The target was septation protein SpoVG from Eubacteriales, possibly a single domain of it.

Target sequence: MEITDIKLRKLFNEGPLEAIYSITFDNELALHDVKLVKKEEGYIVVMPNRRLSNGLFKDIVHPINSVFRDKISSQIVNFHKNSLSNSEITLK

Starting nanobody (VHH), numbered sequentially along the chain: EVKLVESGGGLVQPGGSLRLSCAASGSLDNFIATGWYRQTPGKQRDLVADITVGGSTYYGDSVKGRFTISRDNTKNTVYLQMNSLKPEDTAVYYCYGQDFRLKPYWGQGTQVTVSS

A model of the two together, with the target as the first chain:
């Protein structure tokens, strides 16, 4: 399962939430509302989630193994860093 | 591991006010949401209020207009101001946080008793 597109949806200027991305797998499935959170020593990629009736948040989509989770995370992080290095990220 | 420690519980008369504090051992920016649940004996914990990393607040229907949640990132502390307290607000109040992997963290609980 391969990421075939990464699209920046929103860039934030304040707080630990830095960006929201959409990603497309195999040119067939889009995953929206993937959050990029800046930490002191790197980034965390947060899967789409919603609040349950008990008040807690839960992922509606997630990688089921650490290898695929790391693959998704590194590809989004590398895309984000490269986009910043190339001077402009255009919100659409 | 983050620890959450509540304080400020106690006995108060109906119509009174109480302020709960929850000190986190680490940065509150490690949480997607932080807030308060309460539990009466024999019932499940109910969400009272929380505040997200983006600043959005949520209140349970029974406390809207009476309770106010806030946070102080410099002190890594979440506050619950409880006004116009009623006997039905009597419960153990738990501070909680949910990290960005959605793991919940709970405090030890503090008793709030609203009685004459």
């Amino acid at each position: 399962m391969e990421i075939t597109d990464i699209k920046l949806r929103k860039l934030f200027n304040e707080g630990p939430l830095e960006a929201i991305y959409s990603i497309t797998f195999d040119n067939e499935l889009a995953l929206h509302d993937v959050k990029l959170v800046k930490k002191e020593e790197g980034y965390i990629v947060v899967m789409p989630n919603r609040r349950l009736s008990n008040g807690l948040f839960k992922d509606i989509v997630h990688p089921i193994n650490s290898v695929f989770r790391d693959k998704i995370s590194s590809q989004i992080v590398n895309f984000h860093k490269n986009s910043l290095s190339n001077s402009e990220i255009t919100l659409k | 591991e983050v620890k959450l420690v509540e304080s400020g519980g106690g006995l108060v008369q109906p119509g009174g006010s109480l302020r709960l504090s929850c000190a986190a051992s680490g940065s509150l920016d490690n949480f997607i949401a932080t807030g308060w649940y309460r539990q009466t004996p024999g019932k499940q914990r109910d969400l009272v209020a929380d505040i997200t990393v983006g600043g959005s607040t949520y209140y349970g229907d029974s406390v809207k207009g009476r309770f106010t949640i806030s946070r102080d990132n410099t002190k890594n502390t979440v506050y619950l101001q409880m006004n116009s307290l009623k006997p039905e607000d009597t419960a153990v109040y738990y501070c909680y946080g949910q990290d960005f992997r959605l793991k919940p963290y709970w405090g030890q609980g503090t008793q709030v008793t609203v009685s004459s």

All structures and binding outcomes described here were predicted by computation, and none was measured.

The first candidate carried p.Arg101Leu in the binder's CDR3, and predicted affinity fell. Arg101 had sat near the like charge of Arg69 on a target helix, whereas leucine packed against the target's Ile44. Trading possible repulsion for hydrophobic contact would ordinarily help, so the contacts did not explain the loss. The starting sequence remained the working design.

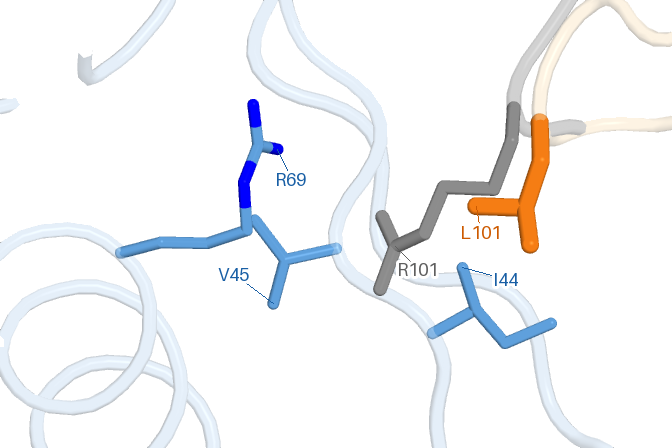
The p.Arg101Leu change near target Ile44, Val45 and Arg69, with the old side chain in gray, the new one in orange and target residues in blue. Dashes in these pictures mark polar contacts in a single prediction; the discussion ignores those that don't recur across predictions.

With p.Val53Glu/p.Tyr58Val, both in CDR2, the nanobody was far less likely to bind, by the model. Val53 had rested on the target's loop residue Pro16, and Tyr58 on its Arg51. The candidate could not be placed reliably on the target. Either the charge facing proline or the missing aromatic ring might have been responsible.

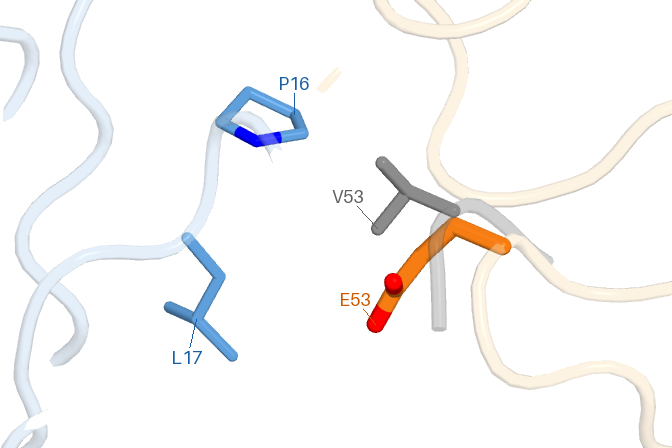
The p.Val53Glu change, with target Pro16 and Leu17.

The CDR3 change p.Phe100Trp gave a better predicted binder and became the working design. Like phenylalanine, tryptophan lay against the target's strand residues Val37 and Val46. Its larger ring probably covered this hydrophobic patch more fully, although the binder's Ala33 drew back from target Phe57.

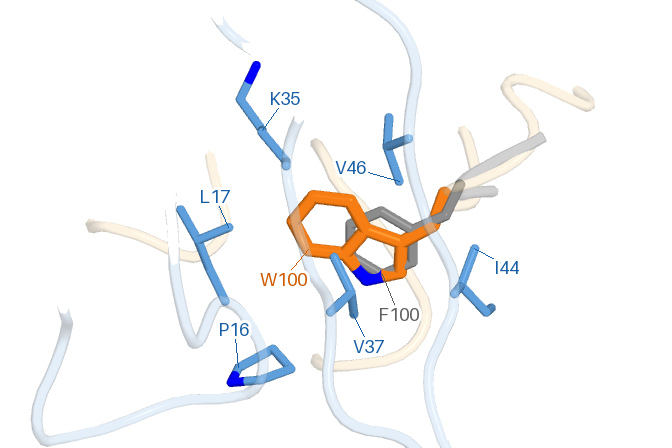
The p.Phe100Trp change, with target Pro16, Leu17, Lys35, Val37, Ile44 and Val46.

Predicted affinity decreased with p.Asp29Ile/p.Ala33Ser in CDR1. Isoleucine leaned on target Pro16 as aspartate had, and serine, like alanine, only grazed target Phe57. These nearly unchanged contacts offered no explanation, and neither change was tried alone.

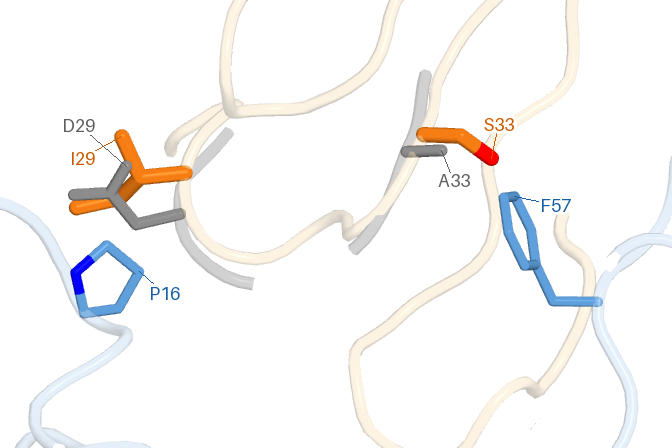
The p.Asp29Ile/p.Ala33Ser changes, with target Pro16 and Phe57.

The predicted effect of p.Tyr58Asn/p.Trp100Phe was negative. Asparagine scarcely reached target Arg51, against which tyrosine had packed. Phenylalanine kept the contacts with target Val37 and Val46, and the binder's Ala33 settled back onto target Phe57. Undoing the earlier gain at position 100 probably contributed, leaving the cost of asparagine uncertain.

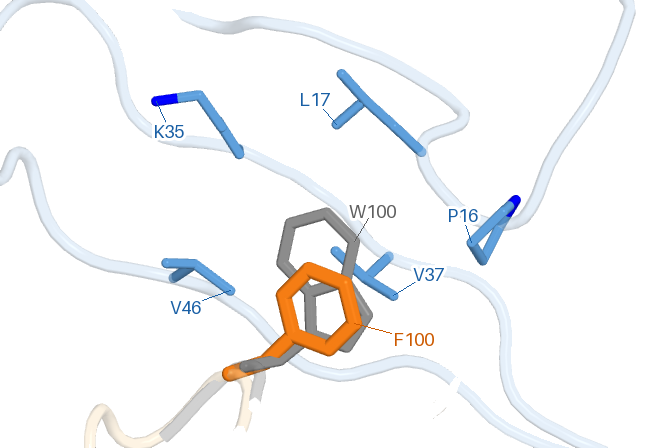
The p.Trp100Phe change, with target Pro16, Leu17, Lys35, Val37 and Val46.

For p.Asn30Ser/p.Gln98Lys, predicted affinity fell sharply. Asn30 in CDR1 had hydrogen-bonded to the target's Lys39, while Gln98 in CDR3 had packed against target Leu56 and Phe57 and hydrogen-bonded to the Phe57 backbone. No dependable model of the new complex emerged. Serine may have been too short, or lysine too highly charged for its hydrophobic neighbours, but the two effects could not be separated.

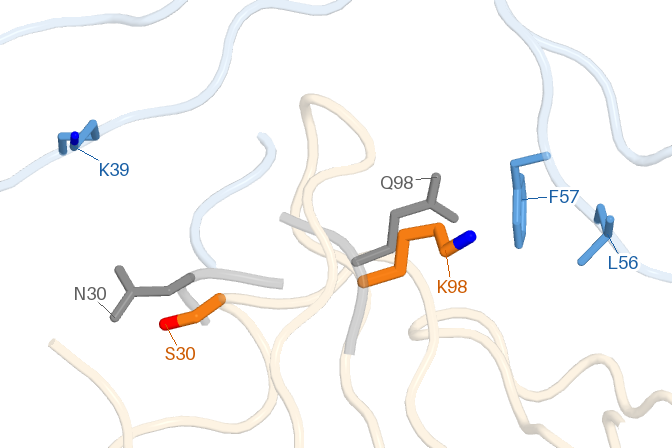
The p.Asn30Ser/p.Gln98Lys changes, with target Lys39, Leu56 and Phe57.

The conservative CDR3 change p.Leu102Ile produced a poorer predicted binder. Leucine had lain across the target's Phe57, Lys58 and Asp59. Isoleucine kept Phe57 and met target Asn49 but lost Lys58 and Asp59, while the binder's Ile32 moved onto Phe57. Branching closer to the backbone seemed to fit this stretch of strand less well.

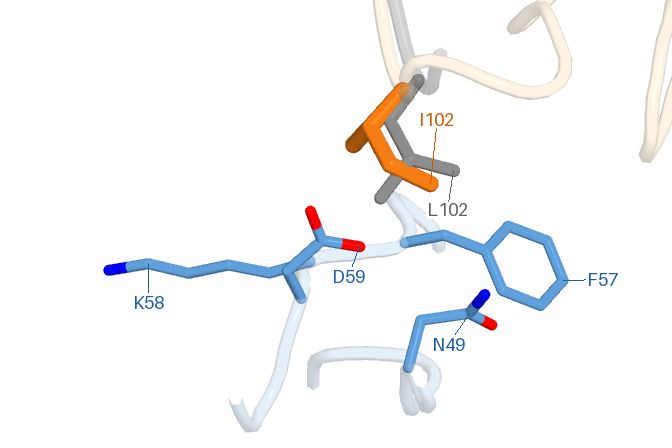
The p.Leu102Ile change, with target Asn49, Phe57, Lys58 and Asp59.

Next came p.Asp50Trp/p.Val53Trp in CDR2, which was less likely to bind, by the model. Asp50's salt bridge to target Arg51 gave way to a ring that merely brushed target Arg51, Gly55 and Phe57. Trp53 extended from the target's Pro16 to Leu17, and binder Ala33 regained its contact with Phe57. The added packing apparently did not offset the lost charge pair or the difficulty of fitting bulky rings.

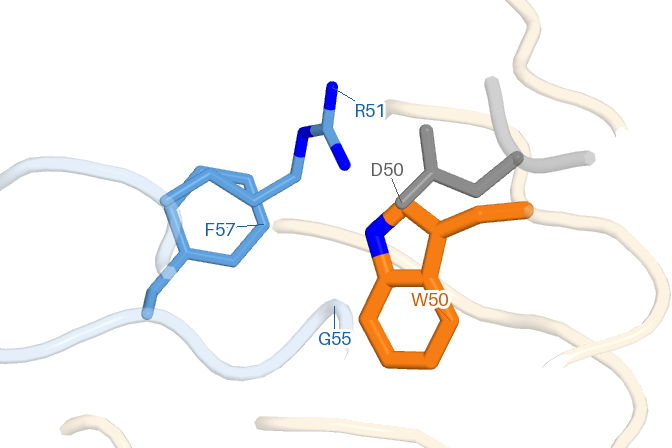
The p.Asp50Trp change, with target Arg51, Gly55 and Phe57.

Predicted affinity also decreased with p.Leu102Gly. Lacking a side chain, glycine held no lasting contact where leucine had covered target Phe57, Lys58 and Asp59. The binder's Ile32 picked up contact with Phe57, but that seemingly could not replace the lost packing, and glycine may also have loosened CDR3.

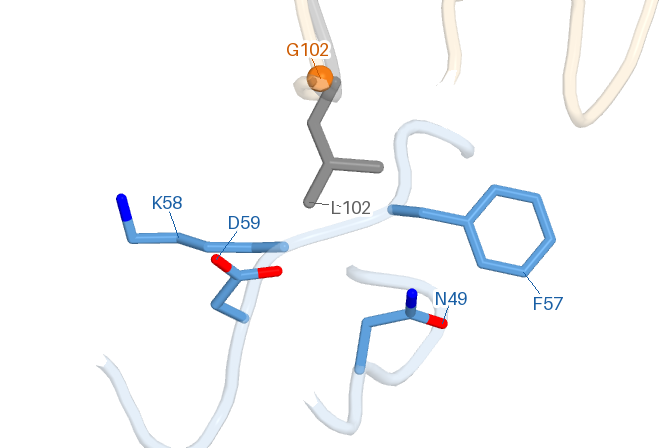
The p.Leu102Gly change, with target Asn49, Phe57, Lys58 and Asp59.

The single change p.Tyr58Glu had a negative predicted effect. Although opposite in charge to target Arg51, glutamate made only glancing contact with it. Tyrosine's flat ring, a type of surface that pairs well with arginine, was probably the more useful partner.

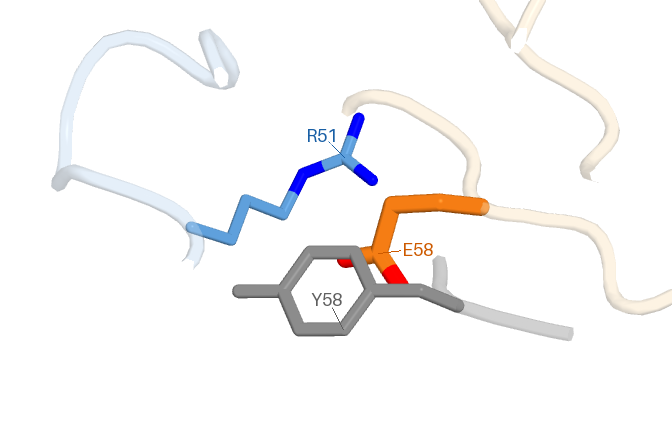
The p.Tyr58Glu change, with target Arg51.

The candidate with p.Leu102Arg was a much poorer predicted binder, and its position on the target was uncertain. Arginine might in principle have paired with target Asp59, but the site leucine had occupied also included Phe57 and the positive Lys58. A long, charged side chain plausibly suited it badly.

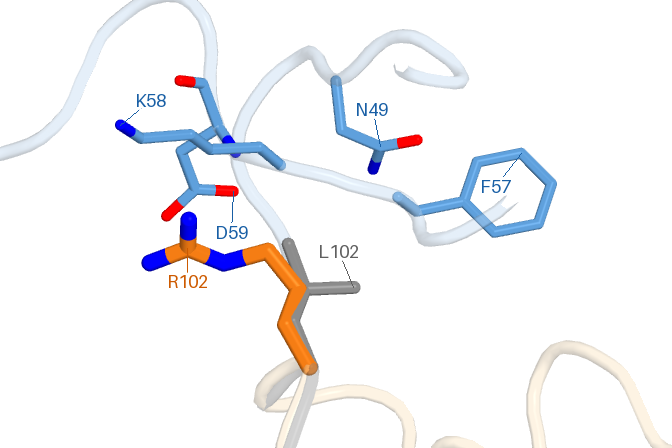
The p.Leu102Arg variant laid onto the working design's pose, with target Asn49, Phe57, Lys58 and Asp59.

With p.Arg101Trp, predicted affinity fell. Tryptophan removed the positive charge near target Arg69 and packed on target Ile44, just as leucine had. That both hydrophobic replacements did worse suggested that arginine supplied something, perhaps polar bonding, that outweighed any repulsion.

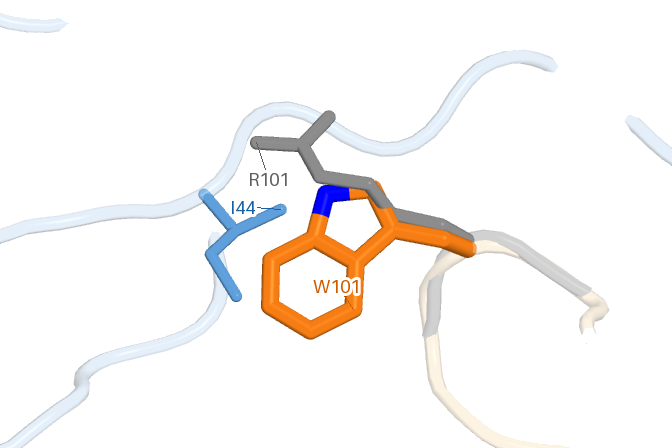
The p.Arg101Trp change, with target Ile44.

Another candidate, p.Leu102Val, was less likely to bind, by the model. Valine retained target Phe57 but no longer reached Lys58 or Asp59, while the binder's framework Tyr37 gained packing on target Leu56. Together with the isoleucine result, this implied that position 102 needed reach as well as hydrophobicity.

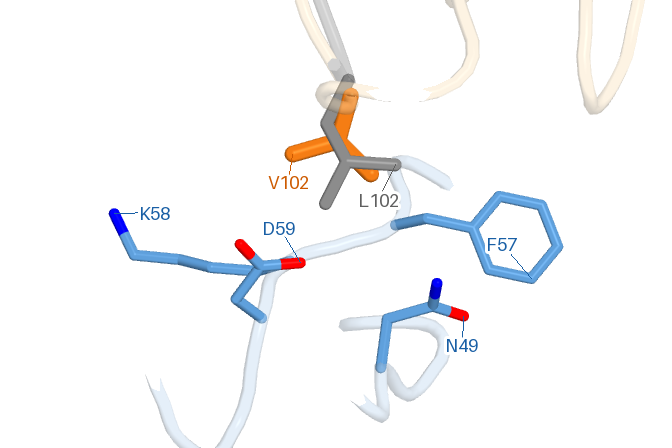
The p.Leu102Val change, with target Asn49, Phe57, Lys58 and Asp59.

Predicted affinity decreased steeply with p.Tyr58Asp. Aspartate packed against target Arg51, as tyrosine had, and added a salt bridge to it, while binder Ala33 returned to target Phe57. The contacts therefore did not account for so large a drop. Since glutamate had also done worse, the aromatic ring appeared to matter more here than charge pairing.

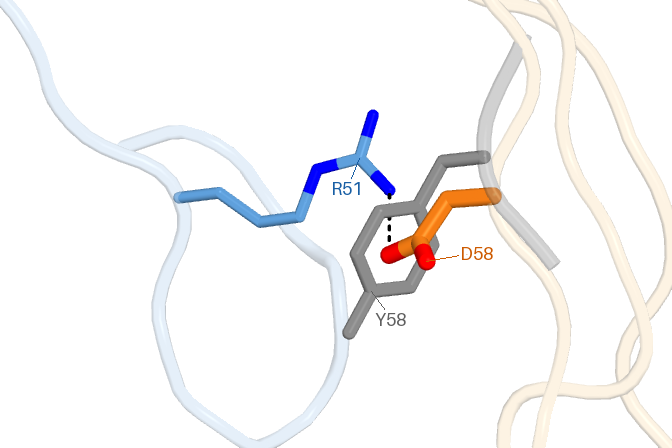
The p.Tyr58Asp change, with target Arg51.

The pair p.Ile32Phe/p.Tyr96Lys had a strongly negative predicted effect. Ile32 in CDR1 had only skimmed the target's Asn49, and Tyr96 in CDR3 had packed on its Leu56. The new complex was too uncertain to read contacts from. A charge against leucine or crowding by the phenylalanine ring could each have caused the loss.

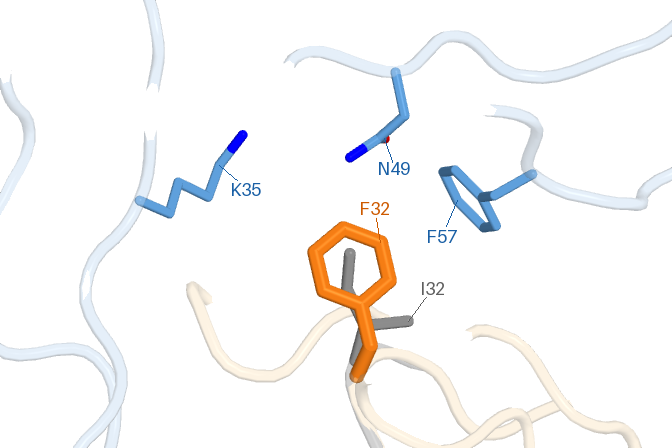
The p.Ile32Phe change, with target Lys35, Asn49 and Phe57.

On its own, p.Gln98Phe made the nanobody far less likely to bind, by the model, and no trustworthy binding arrangement was found. Phenylalanine might have suited target Leu56 and Phe57, but its side chain could not reproduce glutamine's hydrogen bond to the Phe57 backbone. That bond, or glutamine's slimmer shape, was probably important in seating CDR3.

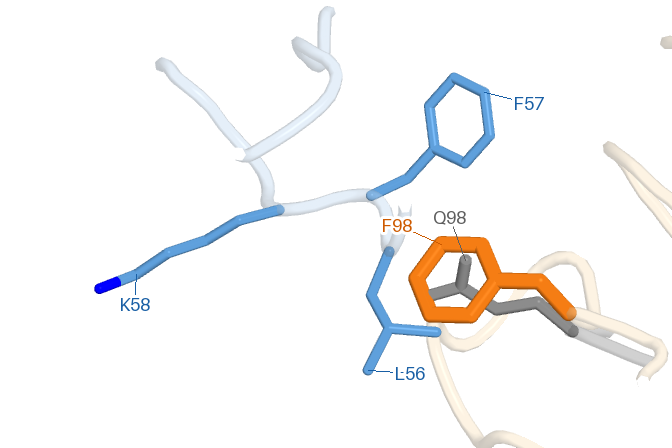
The p.Gln98Phe change, with target Leu56, Phe57 and Lys58.

Predicted affinity rose with p.Tyr96Met, which joined Trp100 in the working design. Methionine packed on target Leu56, as tyrosine had. In the binder's framework, Leu47 gained contact with target Gly55, and Tyr37 moved a hydrogen bond from the backbone of target Asn54 to that of Gly55. The slimmer, flexible side chain may have let the framework settle more closely against the target.

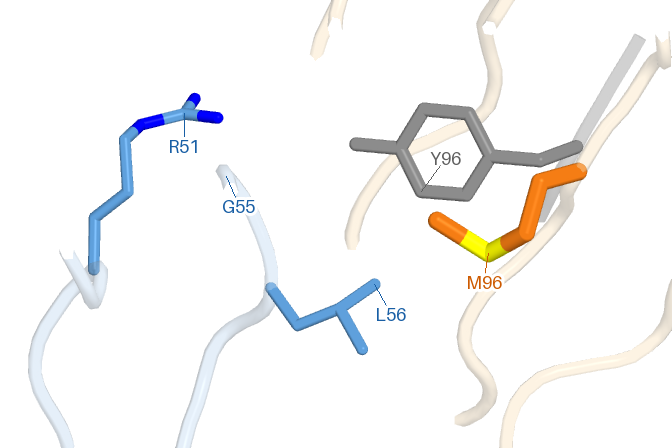
The p.Tyr96Met change, with target Arg51, Gly55 and Leu56.

The predicted effect of p.Asp50Thr/p.Leu102Phe was positive, and both changes were carried forward. Threonine gave up the salt bridge to target Arg51 and packed on Gly55. Phenylalanine kept the contacts leucine now made with target Asn49, Phe57, Lys58 and Asp59, and extended to Val46. Elsewhere in the binder, Ile32 met target Phe57, Leu47 met target Asn54, and Tyr37's hydrogen bond returned from the Gly55 backbone to that of Asn54. Broader packing plausibly outweighed the lost charge pair, although neither change could be credited alone.

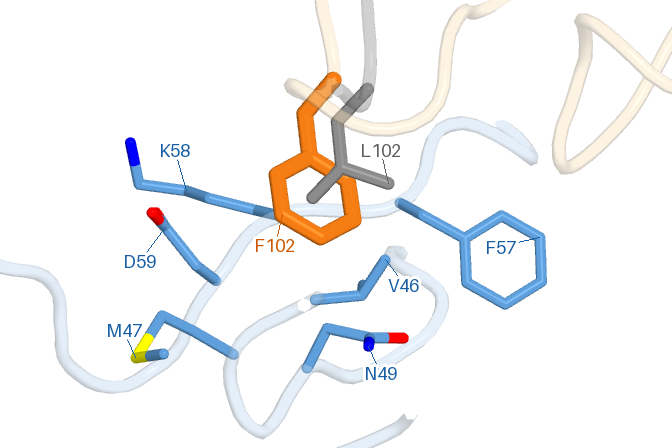
The p.Leu102Phe change, with target Val46, Met47, Asn49, Phe57, Lys58 and Asp59.

With p.Thr50Tyr, the nanobody became a much poorer predicted binder. Where threonine had rested on target Gly55, tyrosine packed on Arg51, Gly55 and Phe57 and hydrogen-bonded to Arg51. However, the binder's Leu47 lost target Asn54 and Gly55, and its Thr52 lost target Phe57. The ring probably pushed neighbouring residues off the target, consistent with the earlier candidate carrying tryptophan here.

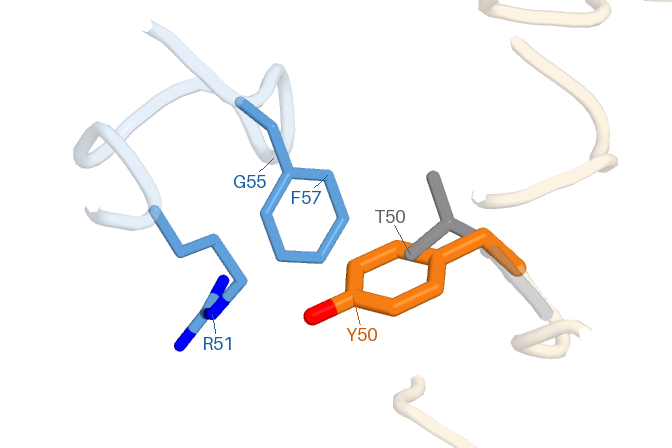
The p.Thr50Tyr change, with target Arg51, Gly55 and Phe57.

The best design overall was p.Asp50Thr/p.Tyr96Met/p.Phe100Trp/p.Leu102Phe. It was a far better predicted binder than the starting nanobody, and its interface was modelled with confidence.

Final sequence: EVKLVESGGGLVQPGGSLRLSCAASGSLDNFIATGWYRQTPGKQRDLVATITVGGSTYYGDSVKGRFTISRDNTKNTVYLQMNSLKPEDTAVYYCMGQDWRFKPYWGQGTQVTVSS

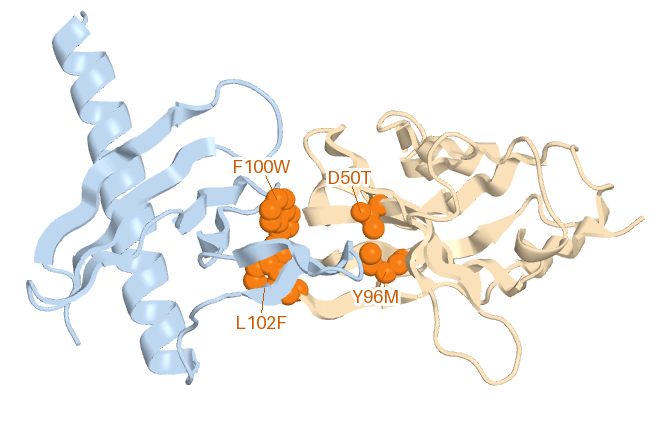
The whole final complex, with the target in pale blue, the binder in pale orange and the side chains that differ from the start as orange spheres.

The predictions favored a binder that covered the target from Asn54 to Asp59, especially Phe57, along with the hydrophobic patch of Val37, Ile44 and Val46. CDR3 supplied much of this coverage. It did best with flexible methionine at 96 against Leu56, glutamine at 98 bonding to the Phe57 backbone, and a large tryptophan ring at 100 over the patch. Position 102 favored a hydrophobic side chain with reach: leucine or, alongside Thr50, phenylalanine. Arginine was preferred at 101, where in the final model it packed on target Ile44 and Arg69 and hydrogen-bonded to the Val45 backbone despite the nearby like charge.

Outside CDR3, the predictions favored keeping tyrosine at 58 against target Arg51 and a compact side chain at 50 near Gly55. The binder's Ile32, Ala33 and Thr52 surrounded target Phe57, its Asp29 and Val53 rested on Pro16, and its framework Tyr37 and Leu47 held the target around Asn54, though none of these was tested alone.

The predictions argued against bulky rings at binder positions 50 and 98, acidic residues at 58, leucine or tryptophan at 101, and glycine, arginine or beta-branched residues at 102. They generally favored side chains that fitted closely without displacing their neighbours over those that simply added a salt bridge or more bulk.